The target is an ApaG domain protein from Gammaproteobacteria.

Target sequence: MPADMPLAIEVVTQYIEEQSEPSKGRYLFHYSLSLTNVSHHTLTLKRRNWQITDGNGEQMQVEGAGVVGETPTLVPGQTFRYTSSVVLATPLGSMTGYYTLEGDHGALKAAIPRFQLSVPGALH

Starting minibinder sequence: LKMSKENKKLFKELIDEALEKFGKGIVPMMEFPQENKDDKDREVTREEIEKQYKLFKKEHPEYFGV

Predicted structure:
């Protein structure tokens, strides 16, 4: 079945050891998004919304206009990619959220499946 | 994405500034465009880092104690 949502969203995460300081509770991750318009309409990415949870259960909401300072417009089949960073106080956490899009027939939301952020070997 | 040694140092200095201003917990950080999968080796420029830090501060004034 084609997805009911307008974007195919892929996320790749990476722990950035050389810019982290575990002794100070600083764990830096990159997360890279690939957003593909799988609808038959032109879509404009208007806003992003994230919920970030660390290993202590602390949560943070992040909301903003566009991504990377832009509001990209995607024609059917087009992919937009960007990489972002997040610093957690714990070696494990997760993120979820959604994008708000403008399509040919009005506003749409595209859910971002929850994904994990983990230092390799953190569960020893 | 790749950064030169000098740009990695700048990025870390900006991250350290943000963490000191936020106090503790979760710190969302800067975003950089990646045009396709083959751009994994694209080098982030100093101008991109400075632009994204400016945008980050604009979007998150509450994390800077305001």
């Amino acid at each position: 079945m084609p997805a009911d949502m307008p974007l195919a969203i892929e996320v790749v995460t990476q722990y950035i050891e050389e810019q982290s300081e575990p002794s100070k509770g600083r764990y830096l991750f990159h997360y890279s998004l690939s957003l593909t318009n799988v609808s038959h309409h032109t879509l404009t990415l208007k806003r992003r919304n994230w919920q970030i949870t660390d290993g202590n259960g602390e949560q943070m909401q992040v909301e903003g206009a566009g991504v990377v300072g832009e509001t990209p417009t995607l024609v059917p089949g087009q992919t937009f990619r960007y990489t972002s960073s997040v610093v957690l106080a714990t070696p494990l956490g997760s993120m979820t959220g959604y994008y708000t899009l403008e399509g040919d027939h009005g506003a749409l939301k595209a859910a971002i499946p929850r994904f994990q952020l983990s230092v390799p070997g953190a569960l020893h | 994405l790749k950064m030169s040694k000098e740009n990695k140092k700048l990025f870390k200095e900006l991250i350290d500034e943000a963490l000191e201003k936020f106090g503790k917990g979760i710190v969302p950080m800067m975003e950089f465009p990646q045009e396709n999968k083959d751009d994994k080796d694209r080098e982030v420029t100093r101008e991109e880092i400075e632009k994204q830090y400016k945008l980050f501060k604009k979007e998150h004034p509450e994390y800077f104690g305001v």

None of these binders has been made or assayed, and all structures and binding effects are computational predictions.

Mutating binder proline 33 to leucine produces much weaker predicted binding than that of the starting design, which remains the template (the best design so far). Pro33 lies in a loop and packs against target Val68, whereas the leucine variant cannot be placed on the target with confidence. The neighbouring binder residues Phe32 and Gln34 form backbone hydrogen bonds with target Thr83 and Arg81, so the rigid proline ring may hold this stretch in a shape suited to pairing.

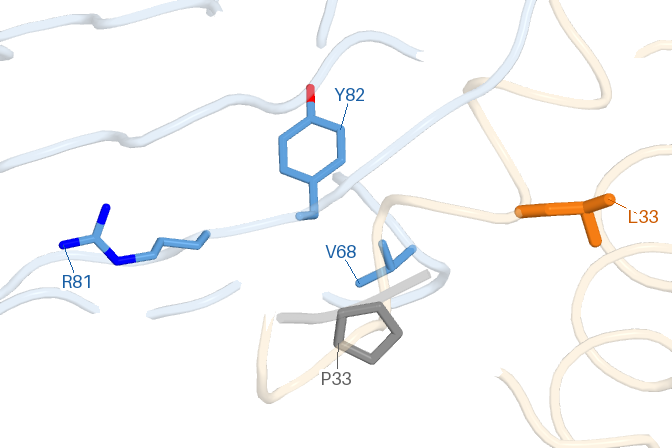
Proline 33 to leucine, overlaid on the earlier design's pose near target Val68, Arg81 and Tyr82, with the old side chain gray, the new one orange and target residues blue. In every panel, a dashed line is a polar contact in that particular model; the text follows the consensus of the predictions, so the two can differ.

Predicted affinity following the mutation of proline 61 to lysine turns out higher, and this variant becomes the template. Neither residue makes steady contact with the target from this loop position. Elsewhere, binder Phe11, Lys24 and Ile26 gain packing against target Leu28, Met60 and Glu58, respectively, and binder Lys12 no longer sits close to the like-charged target Arg26. Binder Met30 loses its backbone hydrogen bond with target Ser85, and binder Glu31 its packing on target Arg48. The benefit is presumably indirect.

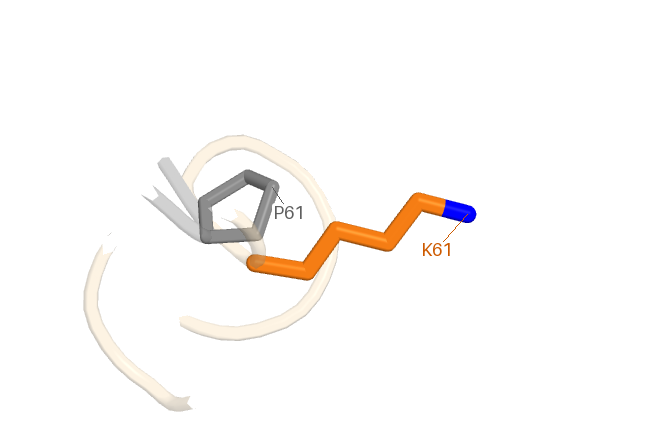
Proline 61 to lysine, with no target residue near enough to be drawn.

The leucine 19 to valine variant is expected to bind more tightly than the template and replaces it. Leu19, in the first helix, packs against target Arg26, while the shorter valine only grazes Arg26 and Val87. Binder Glu31 gains a hydrogen bond to target Ser84, and binder Phe11 loses its packing on target Leu28. A smaller side chain may let the helix settle differently, although the local contacts do not account for the improvement.

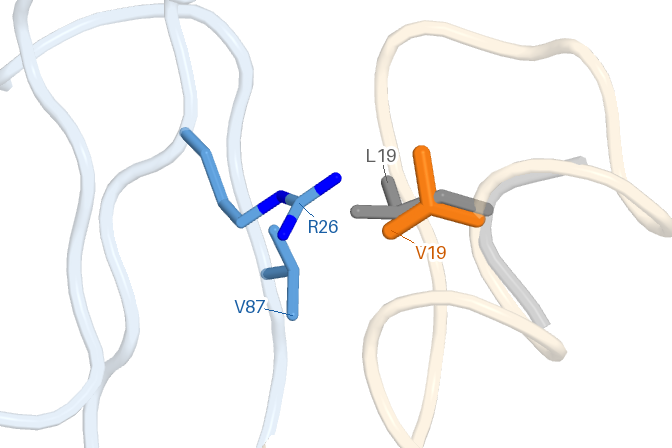
Leucine 19 to valine, beside target Arg26 and Val87.

With phenylalanine 11 changed to methionine, the binder falls far short of the template in predicted binding, and the mutation is dropped. Both side chains pack against target Gln19 from the first helix. However, binder Lys12 loses its packing on target Glu21, and binder Phe22 and Lys24 lose theirs on target Met60. Gains elsewhere, including contacts between binder Tyr63 and target Glu63, do not compensate. The large, rigid phenyl ring may position the helix in a way that flexible methionine cannot.

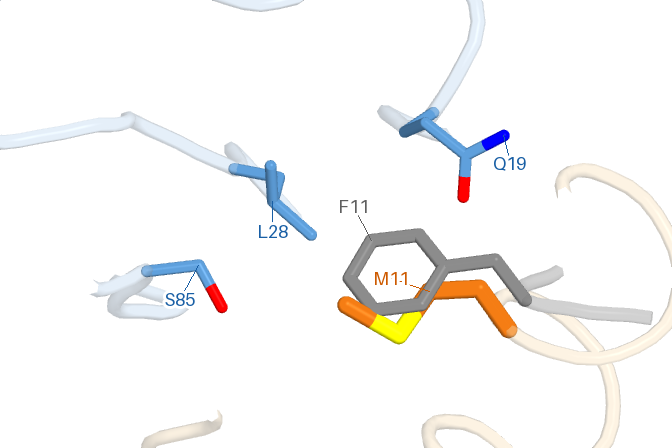
Phenylalanine 11 to methionine, with target Gln19, Leu28 and Ser85.

Changing proline 28 to valine yields much weaker modelled binding, so the proline is retained. Pro28, in the binder's strand, rests on target Met60 and Val62. Valine keeps Val62 and reaches target Ile52 and Val86, but leaves Met60. Binder Phe22 and Lys24 also leave Met60, and binder Gly25 loses its backbone hydrogen bond with target Ala89. Although valine generally suits strands and hydrophobic surfaces, the proline geometry seems to seat the preceding loop better.

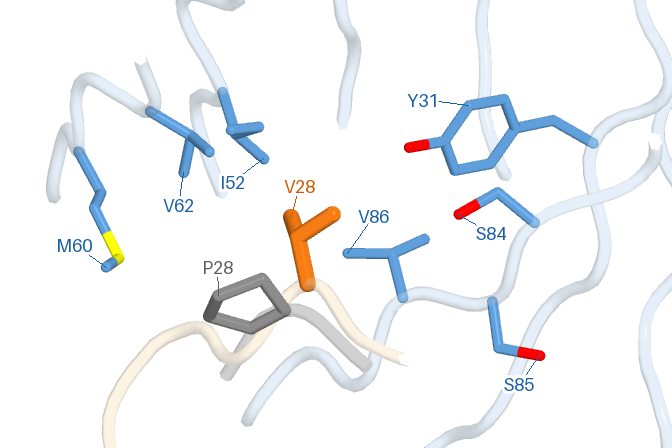
Proline 28 to valine, among target residues including Ile52, Met60, Val62 and Val86.

Computed affinity after the mutation of leucine 1 to proline is essentially unchanged, and the template stands. Both residues pack against target Thr83. A modest nonpolar contact at the end of the chain can apparently be supplied by either.

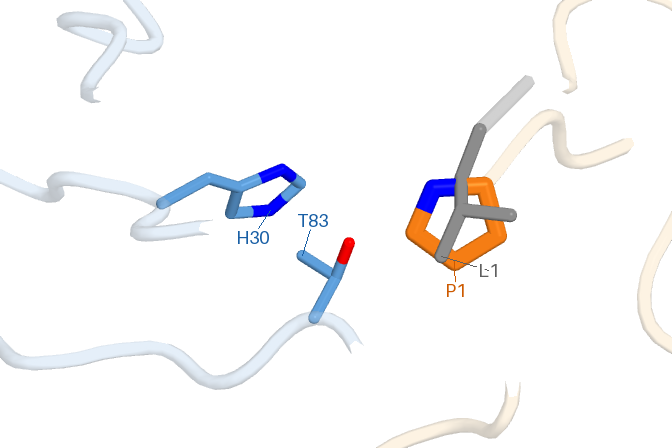
Leucine 1 to proline, near target His30 and Thr83.

The glutamate 31 to serine variant is predicted to bind about as tightly as the template and is not adopted. From its loop, Glu31 forms a salt bridge with target Arg48, hydrogen bonds to Ser84 and the Val68 backbone, and packs against Val68, Tyr82 and Ser84. Serine keeps only the Ser84 hydrogen bond and the packing on Val68 and Ser84. The salt bridge thus seems to add little, perhaps because the cost of removing water from the charges offsets their attraction.

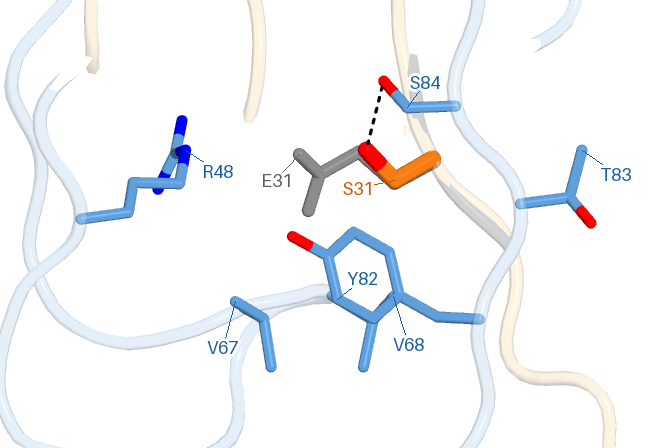
Glutamate 31 to serine, with target residues including Arg48, Val68, Tyr82 and Ser84.

A binder carrying lysine 24 to methionine roughly matches the template in predicted binding, and the lysine stays. Either side chain packs against target Met60 from the loop preceding the strand. This suggests that the contact relies on the hydrocarbon portion of lysine and has little need of its charge.

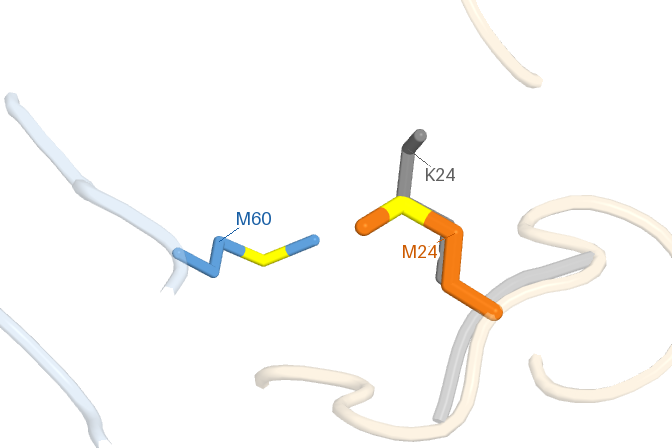
Lysine 24 to methionine, next to target Met60.

Mutating lysine 24 to alanine gives weaker predicted binding and is not carried forward. Alanine scarcely reaches target Met60, and a regained backbone hydrogen bond between binder Met30 and target Ser85 does not make up the difference. Together with the methionine variant, this points to side-chain length as the useful property here.

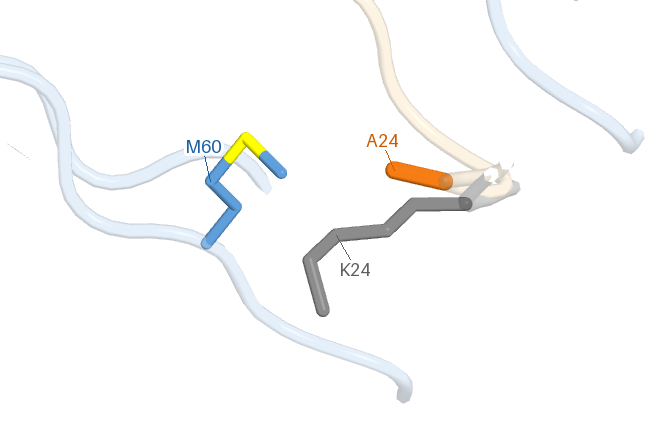
Lysine 24 to alanine, next to target Met60.

Modelled affinity rises with the mutation of methionine 30 to proline, which enters the template. Met30, in the loop after the strand, only brushes target Thr83, Ser84 and Ser85. Pro30 forms a backbone hydrogen bond to target Ser84, as does binder Met29. Binder Glu31 regains its packing on target Arg48 but loses its hydrogen bond to Ser84, while binder Phe11 and Phe22 lose packing on target Gln19 and Met60, respectively. Proline probably helps by restricting the backbone to a shape that presents its carbonyl groups to the target.

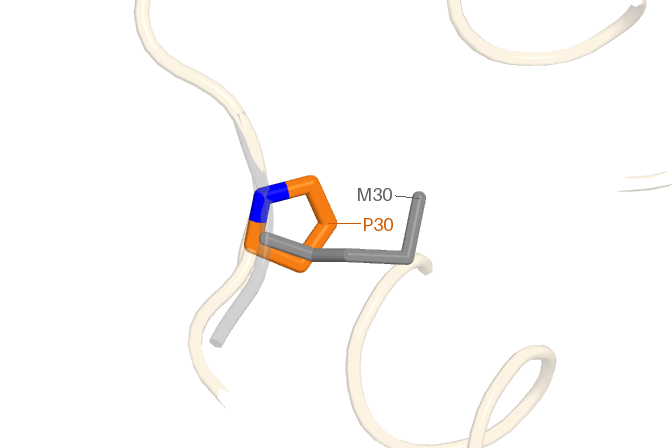
Methionine 30 to proline, with no target residue within drawing range.

The isoleucine 26 to glycine variant is expected to bind less tightly than the template and is set aside. Ile26 extends from the strand to pack against target Ile52, Thr53, Asp54, Glu58, Gln59, Met60 and Leu88. Glycine makes only glancing contact in this region. Binder Lys24 also loses target Met60, and the backbone hydrogen bond between binder Gly25 and target Ala89 disappears. Removing the side chain likely leaves a partly hydrophobic site unfilled and loosens the adjoining loop.

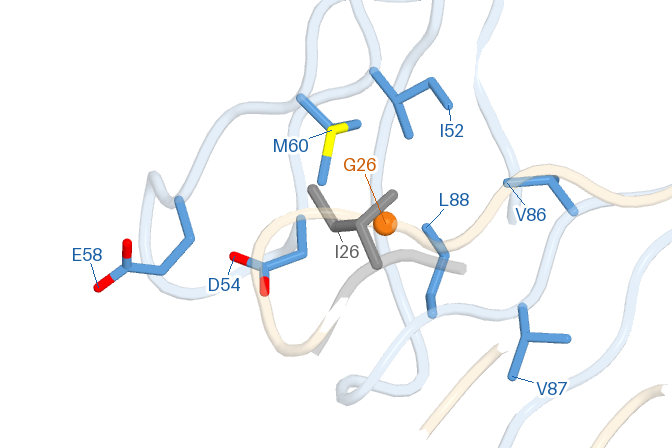
Isoleucine 26 to glycine, with target residues including Ile52, Met60 and Leu88.

Substituting phenylalanine 11 to histidine leaves the binder behind the template in predicted binding, so phenylalanine is kept. In the current template, Phe11 only lightly contacts target Gln19, Leu28 and Ser85. Histidine hydrogen bonds to Gln19, but binder Lys8 loses its backbone hydrogen bond to that residue, and binder Lys12 again approaches the positively charged target Arg26. Since neither methionine nor a polar ring is an adequate replacement, the position seems to prefer nonpolar aromatic bulk, possibly for packing within the binder.

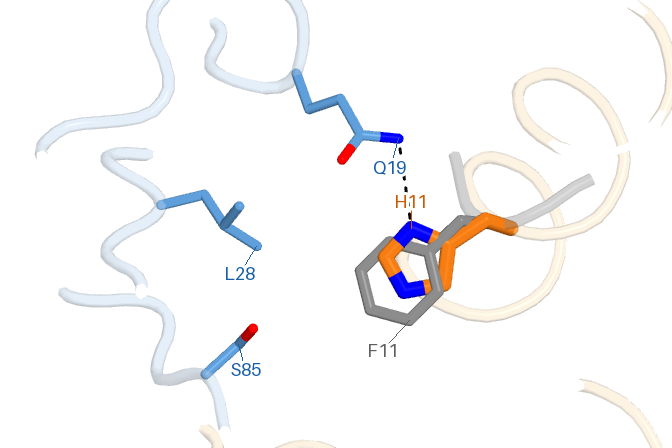
Phenylalanine 11 to histidine, with target Gln19, Leu28 and Ser85.

Changing glycine 25 to valine leaves computed binding about the same, and the template is kept. Both loop residues form the backbone hydrogen bond with target Ala89. Valine adds packing against target Glu58 and Ala89, and binder Phe22 returns to target Met60. The added contacts bring no evident benefit, suggesting that the backbone interaction is this position's main contribution.

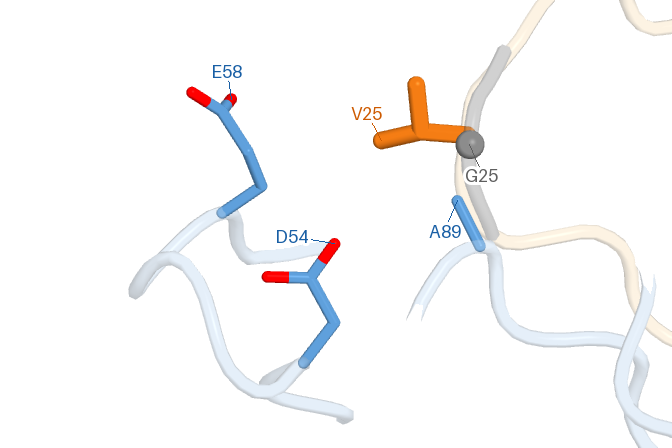
Glycine 25 to valine, near target Asp54, Glu58 and Ala89.

Predicted affinity following the mutation of phenylalanine 56 to histidine shows no clear change, so the template stands. Neither residue, in the second helix, steadily contacts the target. Binder Phe22, Lys37 and His60 gain packing on target Met60, Arg81 and Val62, respectively. Binder Met29 and Pro30 lose their hydrogen bonds to target Ser84, and binder Ile15 its packing on target Gln19. These distant changes may roughly cancel.

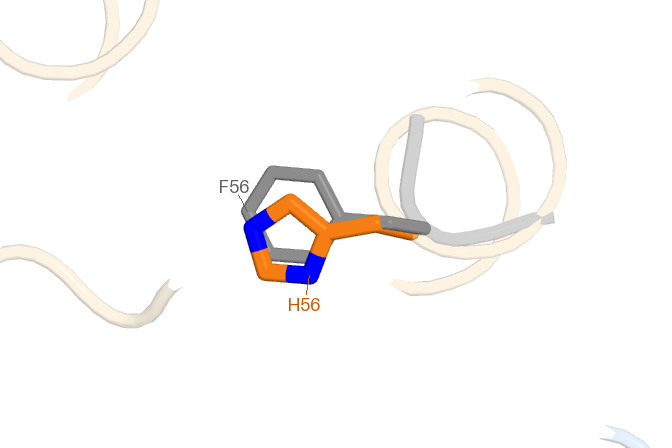
Phenylalanine 56 to histidine, with no target residue close enough to appear.

The leucine 55 to isoleucine variant is modelled to bind about as well as the template and is not retained. Leu55, also in the second helix, just skims target Gly69. Isoleucine packs against it, and binder Lys37 gains contact with target Arg81. These similarly sized hydrophobic residues appear interchangeable at the edge of the interface.

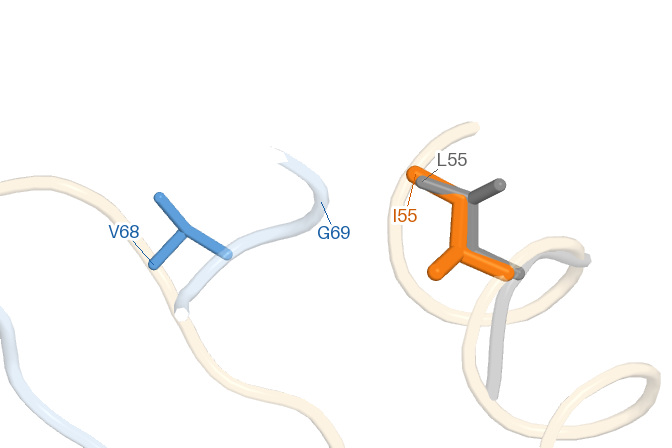
Leucine 55 to isoleucine, beside target Val68 and Gly69.

With isoleucine 26 mutated to glutamine, the binder is predicted to underperform the template, and isoleucine stays. Glutamine preserves the packing partners other than target Thr53 and adds a hydrogen bond to the backbone of target Glu58. Binder Phe22 gains target Met60, while binder Ile15 loses target Gln19. A polar amide is probably a poor match for target Ile52, Met60 and Leu88. Read alongside the glycine variant, this implies that the site needs both bulk and hydrophobicity.

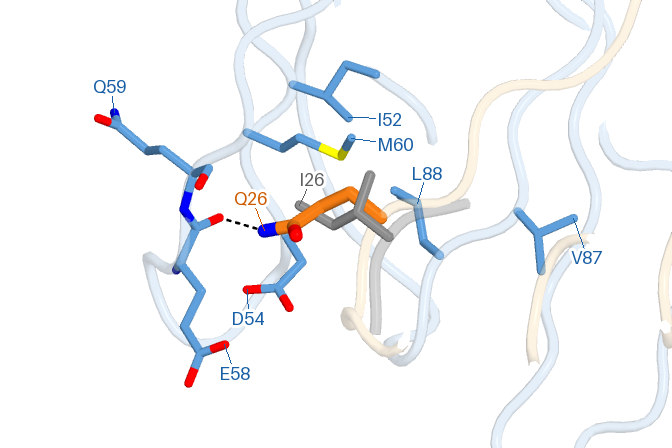
Isoleucine 26 to glutamine, with target residues including Ile52, Glu58, Met60 and Leu88.

Mutating valine 27 to isoleucine results in weaker predicted binding and is not adopted. Both strand residues form a backbone hydrogen bond with target Val87, and isoleucine additionally packs against it. Binder Ile15 loses its packing on target Gln19. The extra carbon may crowd the first helix, although the contacts alone do not establish the cause.

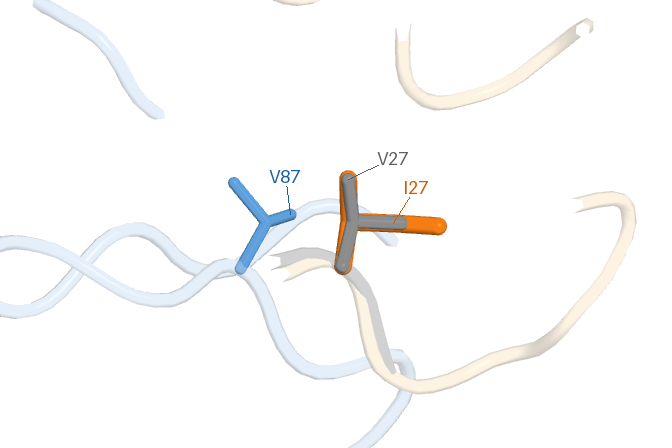
Valine 27 to isoleucine, next to target Val87.

The best design overall combines proline 61 to lysine, leucine 19 to valine and methionine 30 to proline. It has a confidently modelled interface and is predicted to bind far better than the starting design.

Final minibinder sequence: LKMSKENKKLFKELIDEAVEKFGKGIVPMPEFPQENKDDKDREVTREEIEKQYKLFKKEHKEYFGV

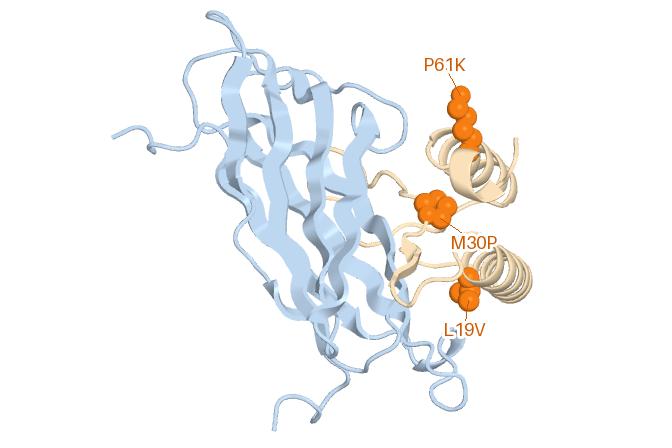
The final complex, with the target pale blue, the binder pale orange and the side chains that differ from the start as orange spheres.

The predictions favor a binder that pairs its backbone with the target's strand edge, using binder Gly25, Val27, Met29, Phe32 and Gln34 to meet target Ala89, Val87, Ser85, Thr83 and Arg81, respectively. Prolines at binder positions 28, 30 and 33 appear to shape this segment. Binder position 26 calls for a bulky hydrophobic side chain against target Ile52, Met60 and Leu88, and position 24 for one long enough to reach Met60. Phenylalanine is preferred at binder position 11, valine at 19 and 27, and lysine over proline at 61, away from the interface.

Binder positions 1, 25, 31, 55 and 56 tolerate the substitutions tried. The models argue against replacing Pro28 or Pro33, shortening position 24 to alanine, emptying position 26 or making it polar, enlarging Val27, and giving up Phe11. An added hydrogen bond or packing contact does not by itself signal tighter predicted binding.